# Side-chain choices in a minibinder for a phage infection protein

The target is a phage infection protein from Lactobacillaceae, or possibly one domain of it. Its binding site is a set of strands flanked by loops and helices.

Target sequence: MEADKVKAIFSTDEDGYITGYQQEFWDGKEWQTPFDTTDAVEVAPGDIDTIVMGATKLIDGQFVLDTSKQAELEAEANKVIPTPEQQMINALGLQNAQLAAKVTTLTEKLGGES

Starting 75-residue binder: SNMRLYIASGPGEKVELDVDLPDDGDYSDDELMDILDEVIREQDPEYEKLSEEERERMRERAVELVQLILSYRRR

Predicted complex (target, then binder):
Amino acid sequence: MEADKVKAIFSTDEDGYITGYQQEFWDGKEWQTPFDTTDAVEVAPGDIDTIVMGATKLIDGQFVLDTSKQAELEAEANKVIPTPEQQMINALGLQNAQLAAKVTTLTEKLGGES
Amino acid sequence: SNMRLYIASGPGEKVELDVDLPDDGDYSDDELMDILDEVIREQDPEYEKLSEEERERMRERAVELVQLILSYRRR
Repeated sequence: MEADKVKAIFSTDEDGYITGYQQEFWDGKEWQTPFDTTDAVEVAPGDIDTIVMGATKLIDGQFVLDTSKQAELEAEANKVIPTPEQQMINALGLQNAQLAAKVTTLTEKLGGES
Repeated sequence: SNMRLYIASGPGEKVELDVDLPDDGDYSDDELMDILDEVIREQDPEYEKLSEEERERMRERAVELVQLILSYRRR
């Protein structure tokens, strides 16, 4: 019943956000602990799964999510240089808006003529 | 493999790498950059779709983690 925790080591960027880790693992044949575990952190695998790379820090043995940083990363991931297909879709949308406006104008002109 | 690394691969994304290095090796950062370039290329199908800048960042993260692991093994 000790399987709920594993020992792990973590690396961080200059600001202290986790960018990588290594844990004890089963290699299909035996458990591997490829590092000295004296200073390793014991963590639940479920807690490891909550790590958001680049937005989670390890502070006093606890994972601390910086939600402002996470939002920045999500915004960065959603920055997309439009593909040719997306540029065409955007252009068609503008064209439809312009056509809709022209139809409205023509409809009002026709409706106002007696 | 004697290491299983989890490395940031993009905003909020990670990749799992299985690396097999001799326990007693003393590797320069440059040597590891070359080794891990091949490992990531082999194990992450998205790696070649990334820009070279993004690939370099992944290699740097992997090298740092491997050096950290190796330093712990020597304690």

At the outset, the binder's first strand pairs with target Thr19 and Tyr21, while its second helix lies across target Ile9, Ser11 and Gly20 through Gln22. All structures and outcomes here are computed predictions, untested by experiment.

Each variant is made from and compared with the parent, the best design so far. Residues belong to the binder unless marked as the target's.

## 1. Leu5Lys/Ala8Arg

Would Leu5Lys/Ala8Arg be a step backward for this binder?

Yes, predicted binding worsens greatly. In the parent's first strand, Leu5 rests against target Gln22, and Ala8 pairs its backbone with target Thr19 while touching target Met53. The variant cannot be placed reliably. Arginine may be too large for alanine's space, though either replacement could be responsible.

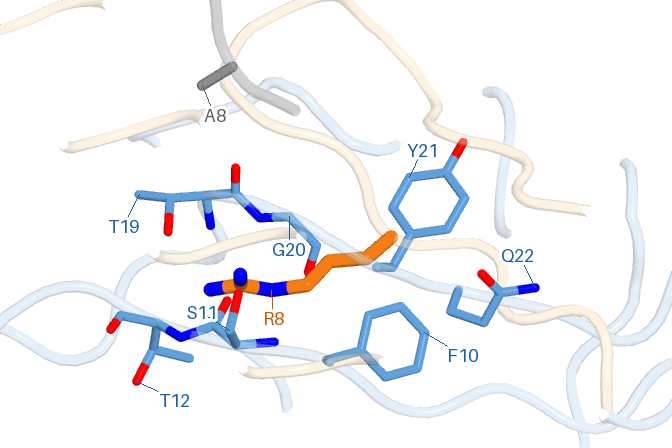
Ala8Arg overlaid on the parent's pose near target Thr19, Gly20 and Tyr21, with the old side chain gray, the new one orange and target residues blue. Only one of the repeated predictions is pictured each time, with dashes for its possible hydrogen bonds; the description keeps to bonds found in a majority of the models.

## 2. Leu5His/Ala8Leu/Arg61Leu

Does Leu5His/Ala8Leu/Arg61Leu hurt or help binding?

It hurts predicted binding badly, leaving no dependable pose. The same two strand positions change, along with Arg61, which meets target Thr19 from the second helix. Crowding at position 8 is again plausible, even without a charge, but is not isolated.

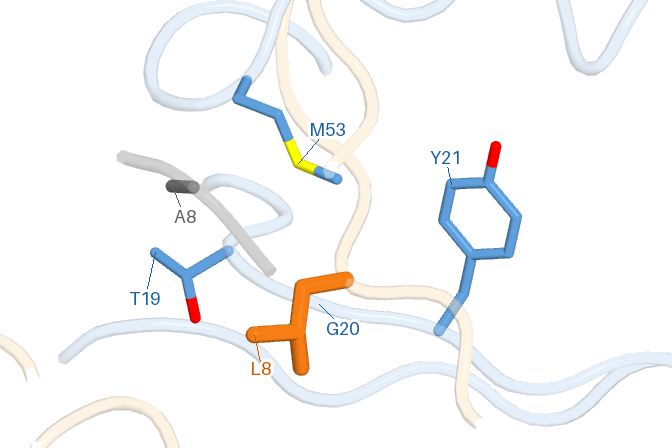
Ala8Leu overlaid on the parent's pose beside target Thr19 and Met53.

## 3. Pro11Gly/Glu13Arg

Consider Pro11Gly/Glu13Arg. Does it raise, lower or preserve binding?

It raises predicted binding and becomes the parent. Loop residue Pro11 leans on target Leu73 and Ala77, which glycine only brushes. Position 13, in the second strand, grazes target Met53 either way. Between them, however, Gly12 gains a backbone hydrogen bond to that methionine. A more flexible turn may let the backbones meet.

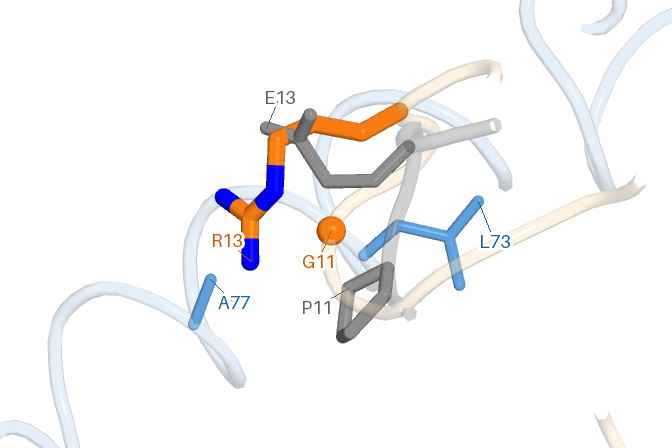
Pro11Gly/Glu13Arg with target Leu73 and Ala77.

## 4. Asn2Trp/Gly12Ile

Would Asn2Trp/Gly12Ile set the binder back?

Yes, modelled binding worsens. Near the chain's start, Asn2 skims target Phe25, whereas tryptophan lies against target Phe25 and Asp27. Ile12 reaches target Val52, Leu73 and Glu74 but loses glycine's backbone bond to target Met53. The added packing may not repay that loss.

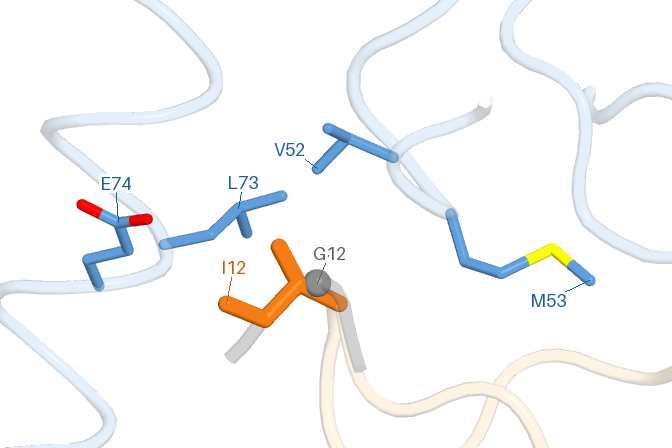
Gly12Ile among target Val52, Met53, Leu73 and Glu74.

## 5. Tyr6Lys/Arg61Thr/Leu65Arg

Is Tyr6Lys/Arg61Thr/Leu65Arg a help or a hindrance?

It hinders predicted binding. In the first strand, Lys6 keeps tyrosine's backbone bond to target Tyr21 but loses its contact with target Gln23. Position 61 stays marginal. In the second helix, Arg65 trades leucine's packing against target Gly20 and Gln22 for side-chain hydrogen bonds to target Ser11 and Gln22. This patch may prefer a nonpolar cover.

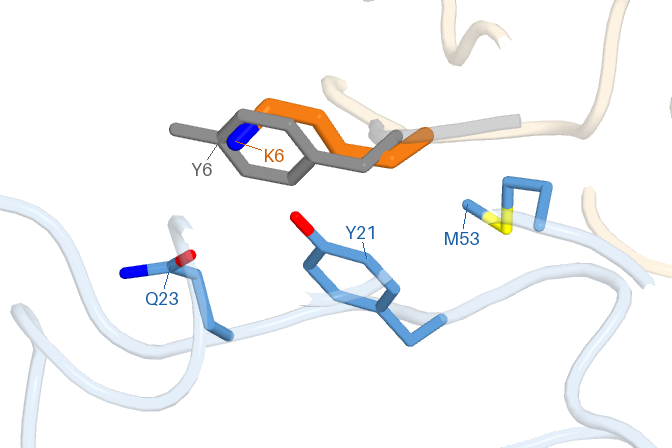
Tyr6Lys beside target Tyr21, Gln23 and Met53.

## 6. Leu5Arg/Gly10Pro/Glu60Lys

Does Leu5Arg/Gly10Pro/Glu60Lys raise, lower or preserve binding?

It raises computed binding, and all three replacements carry forward. Where Leu5 hardly reaches target Gln22, Arg5 lies against it and forms a hydrogen bond, as suits a long donor facing an amide. Pro10 only grazes target Leu73, and position 60 makes no lasting contact.

The pose shifts: Met3 and Arg4 gain backbone bonds to target Gln22 and Gln23 respectively, while Gly12 loses its bond to target Met53. Arg5 is the likeliest contributor, though it is not tested alone.

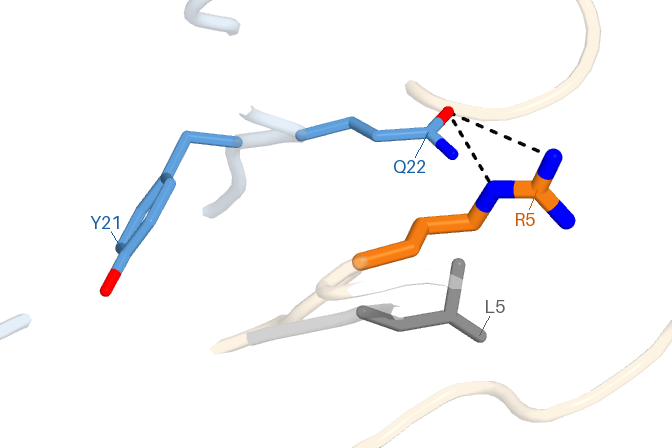
Leu5Arg beside target Tyr21 and Gln22.

## 7. Ser9Gly/Glu56Arg

Would Ser9Gly/Glu56Arg be a step backward?

No, the prediction is more like standing still, and the parent stays. Neither position 9 in the first strand nor position 56 in the second helix steadily touches the target, before or after. Elsewhere, Gly12 regains its backbone bond and Met3 moves from target Pro34 to target Phe25, without clear benefit.

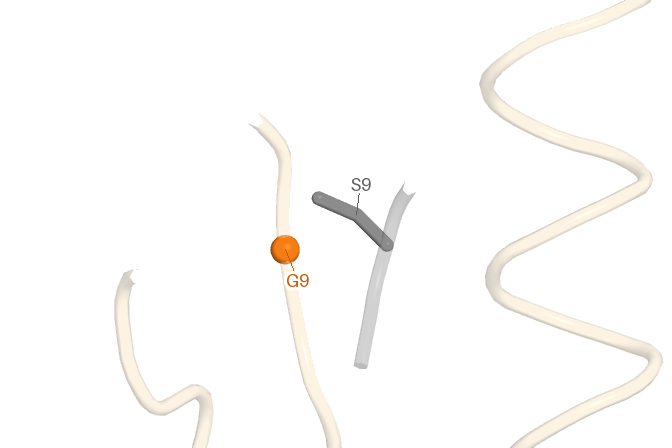
Ser9Gly, with no target residue near enough to draw.

## 8. Arg4Glu/Lys14Gly

Does Arg4Glu/Lys14Gly hurt or help?

It hurts predicted binding severely, and no trustworthy pose emerges. In the parent, loop residue Arg4 pairs with target Gln23 and lies against target Phe25. From the second strand, Lys14 hydrogen-bonds to target Tyr21 and touches target Met53. Glycine removes that side chain, and glutamate may suit an aromatic neighbor less well than arginine does. Either could matter.

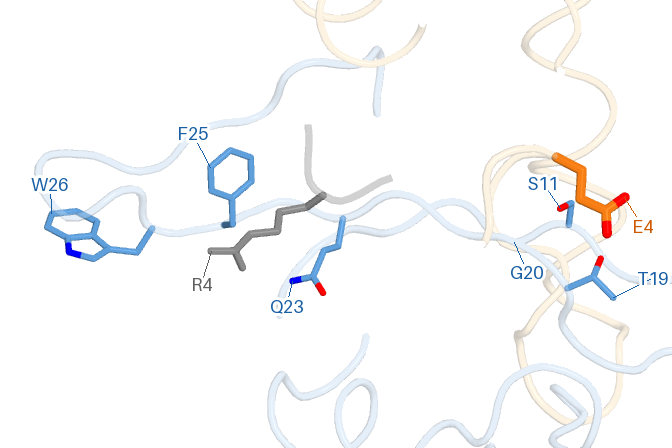
Arg4Glu overlaid on the parent's pose near target Gln23, Phe25 and Trp26.

## 9. Glu16Gln/Ile40Leu/Leu65Phe

Consider Glu16Gln/Ile40Leu/Leu65Phe. Does binding rise, fall or hold?

Predicted binding holds about level, so the parent remains. Positions 16 and 40, in the second strand and first helix, stay off the interface. Phe65 keeps leucine's contacts with target Gly20 and Tyr21 and adds target Ile9 and Ser11. However, Leu68 leaves target Ile9 and Ile69 leaves target Gln22, perhaps offsetting the ring's wider reach.

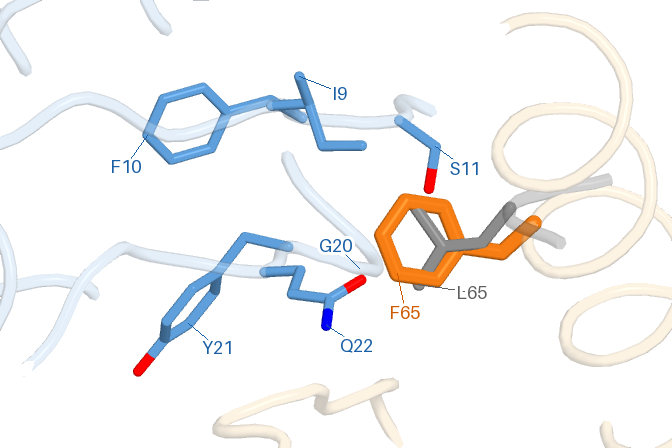
Leu65Phe with target Ile9, Ser11, Gly20 and Tyr21.

## 10. Ser9Gly/Glu56Arg/Leu65Phe

Would Ser9Gly/Glu56Arg/Leu65Phe lose ground?

No, it is a predicted step forward and becomes the parent. Phe65 extends leucine's coverage of target Gly20 and Tyr21 to target Ser11 and Gln22. Gly9 and Arg56 make no steady contact, but Gly12 recovers its backbone bond, and Lys14 reaches target Ile51 and bonds to the backbone of target Ile48.

Only Leu65Phe separates this design from variant 7, so the ring appears useful here. Variant 9 suggests that its value depends on the accompanying replacements.

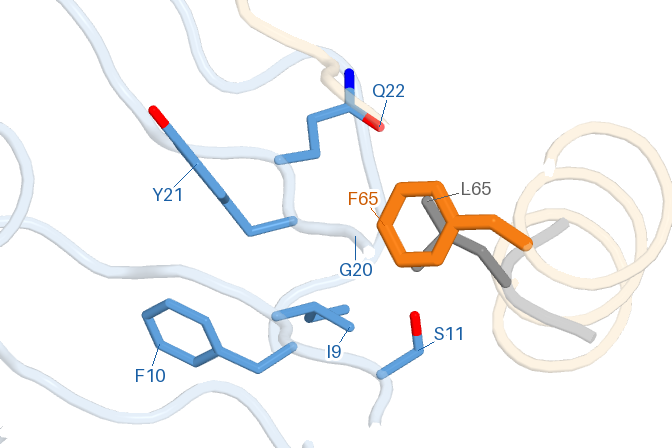
Leu65Phe with target Ser11, Gly20, Tyr21 and Gln22.

## 11. Ala8Asp/Gly12Leu

Does Ala8Asp/Gly12Leu work for or against binding?

It works strongly against predicted binding, leaving the pose uncertain. The parent's Ala8 and Gly12 form backbone bonds to target Thr19 and Met53 respectively. Such close approaches probably leave little room for a partly buried charge or a bulky side chain, although the two effects cannot be separated.

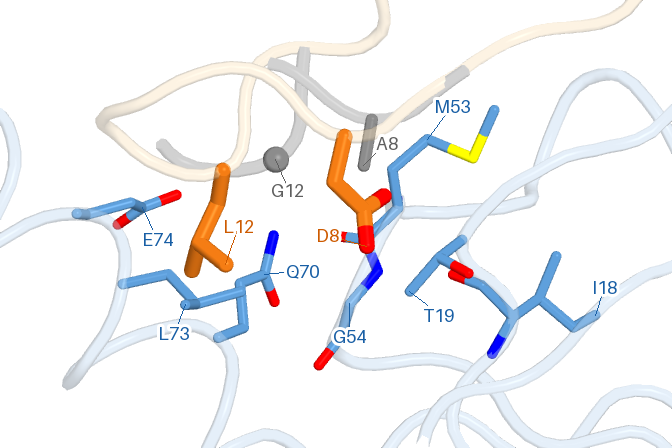
Ala8Asp/Gly12Leu overlaid on the parent's pose near target Thr19, Met53 and Leu73.

## 12. Arg4Lys/Arg5His/Gly11Trp

Does Arg4Lys/Arg5His/Gly11Trp raise, lower or preserve binding?

It lowers modelled binding sharply. Lys4 makes a backbone bond to target Gln22 but gives up arginine's hold on target Gln23 and Phe25. The shorter His5 loses its predecessor's bond to target Gln22, and Met3 loses its own. Trp11 covers target Ala77, Val80 and Ile81, far more than glycine does, but apparently cannot compensate.

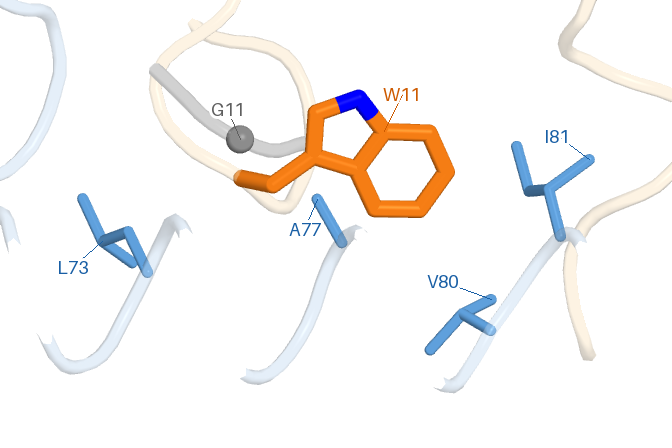
Gly11Trp beside target Leu73, Ala77, Val80 and Ile81.

## 13. Ile7Met/Glu48Asp/Phe65Leu

Would Ile7Met/Glu48Asp/Phe65Leu be a step backward?

Yes, binding is expected to worsen. Strand position 7 remains peripheral, and loop position 48 stays clear of the target. Leu65 lacks the ring's contacts with target Ser11 and Gln22, though Leu68 and Ile69 pick these up, and Gly12 loses its backbone bond. Removing phenylalanine is a plausible cause, consistent with variant 10.

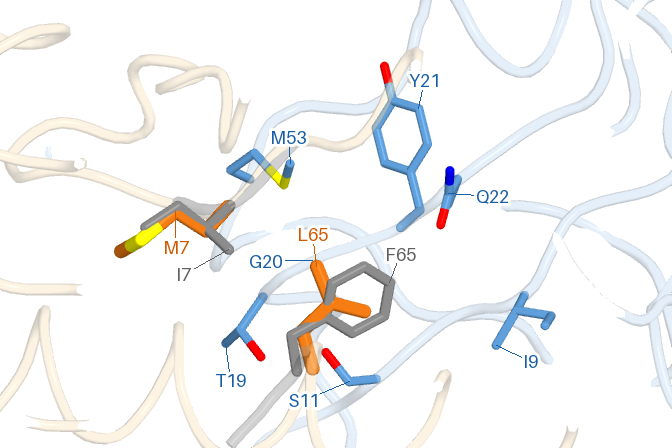
Ile7Met/Phe65Leu with target Ser11, Thr19, Gly20, Gln22 and Met53.

## 14. Arg5Leu/Arg13Glu/Lys60Glu

Does Arg5Leu/Arg13Glu/Lys60Glu hurt or help?

It hurts computed binding greatly. Leucine cannot make arginine's hydrogen bond to target Gln22, and the backbone bonds from Met3 and Arg4 disappear too. Contacts at positions 13 and 60 are unchanged. Arg5 may hold the preceding loop in place, though the added negative charge could also be unwelcome near this acidic target.

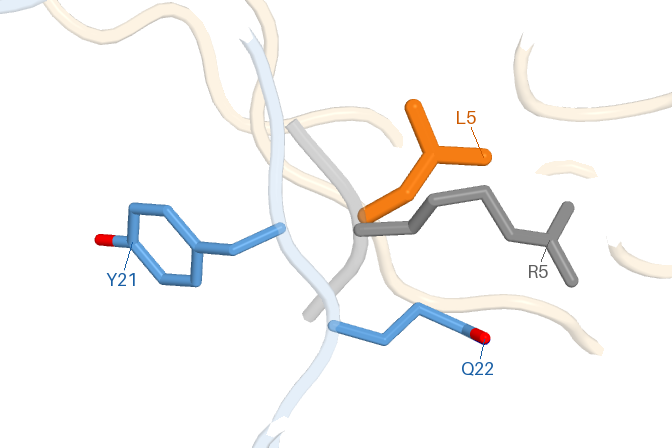
Arg5Leu beside target Tyr21 and Gln22.

## 15. Arg5Leu/Gly11Pro/Phe65Leu

Consider Arg5Leu/Gly11Pro/Phe65Leu. Does binding rise, fall or hold?

Predicted binding falls steeply. Pro11 rests on target Leu73 and Glu76, where glycine makes little contact, but Leu65 covers less than phenylalanine. Leu5 touches target Gln22 without bonding to it, and Met3 and Arg4 again lose their backbone bonds. That repeated loss strengthens the inference that Arg5 organizes this segment.

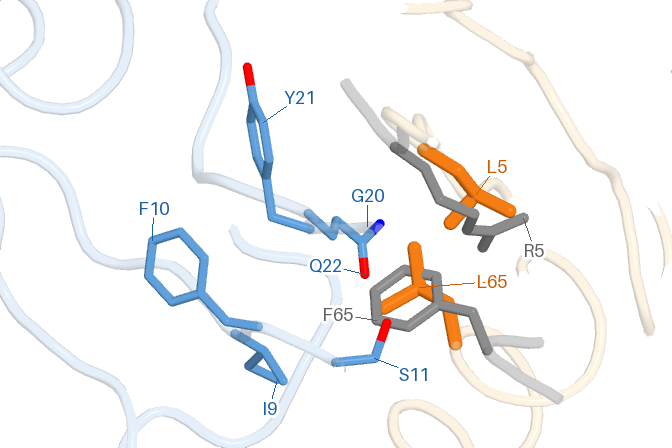
Arg5Leu/Phe65Leu with target Ser11, Gly20, Tyr21 and Gln22.

## 16. Arg4Asp/Lys14Arg

Would Arg4Asp/Lys14Arg set the binder back?

Yes, predicted binding is far worse. Asp4 keeps the backbone pairing with target Gln23 and adds a bond to target Gln22. Arg14 retains lysine's hydrogen bonds and adds others, plus a salt bridge to target Asp49. Met3 loses its hold on target Gln22 and Pro34, and Ile69 leaves target Ile9, but the contacts do not readily explain so large a drop.

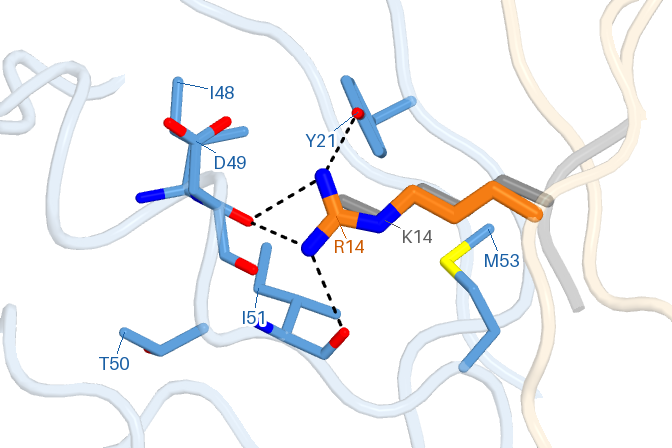
Lys14Arg among target Tyr21, Ile48, Asp49, Ile51 and Met53.

## What this target wants

The best design is variant 10, predicted to bind far better than the start. It carries Leu5Arg/Ser9Gly/Gly10Pro/Pro11Gly/Glu13Arg/Glu56Arg/Glu60Lys/Leu65Phe.

Final sequence: SNMRRYIAGPGGRKVELDVDLPDDGDYSDDELMDILDEVIREQDPEYEKLSEEERRRMRKRAVEFVQLILSYRRR

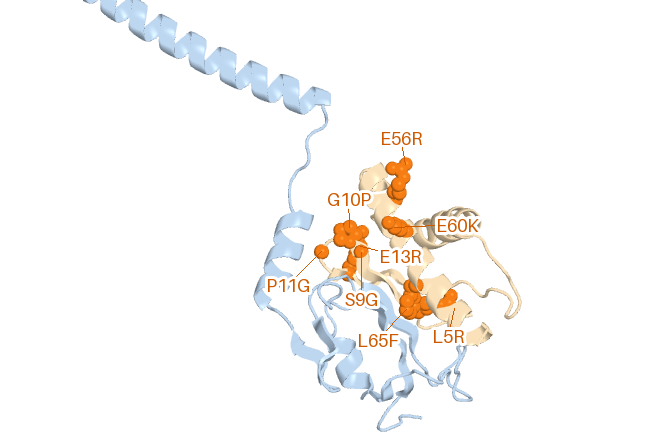
The final complex, with the target pale blue, the binder pale orange and side chains that differ from the start as orange spheres.

The predictions favor backbone pairing from binder positions 4, 6 and 8 to target Gln23, Tyr21 and Thr19, and from position 12 to target Met53. Small residues appear to suit the close approaches: alanine at 8 and glycine at 11 and 12.

Around that framework, they favor arginine at 4 against target Phe25, arginine at 5 bonding to target Gln22, and tyrosine at 6 and lysine at 14 against target Tyr21. Phenylalanine at 65 is favored over the target's strands when Gly9 and Arg56 accompany it.

They disfavor bulk or charge at 8, bulk at 12, acidic residues at 4, loss of arginine at 5, and arginine at 65. Because replacements come in groups, these preferences remain inferences. Across the variants, added side-chain contacts alone are a poor guide to predicted binding, especially when backbone hydrogen bonds are lost in exchange.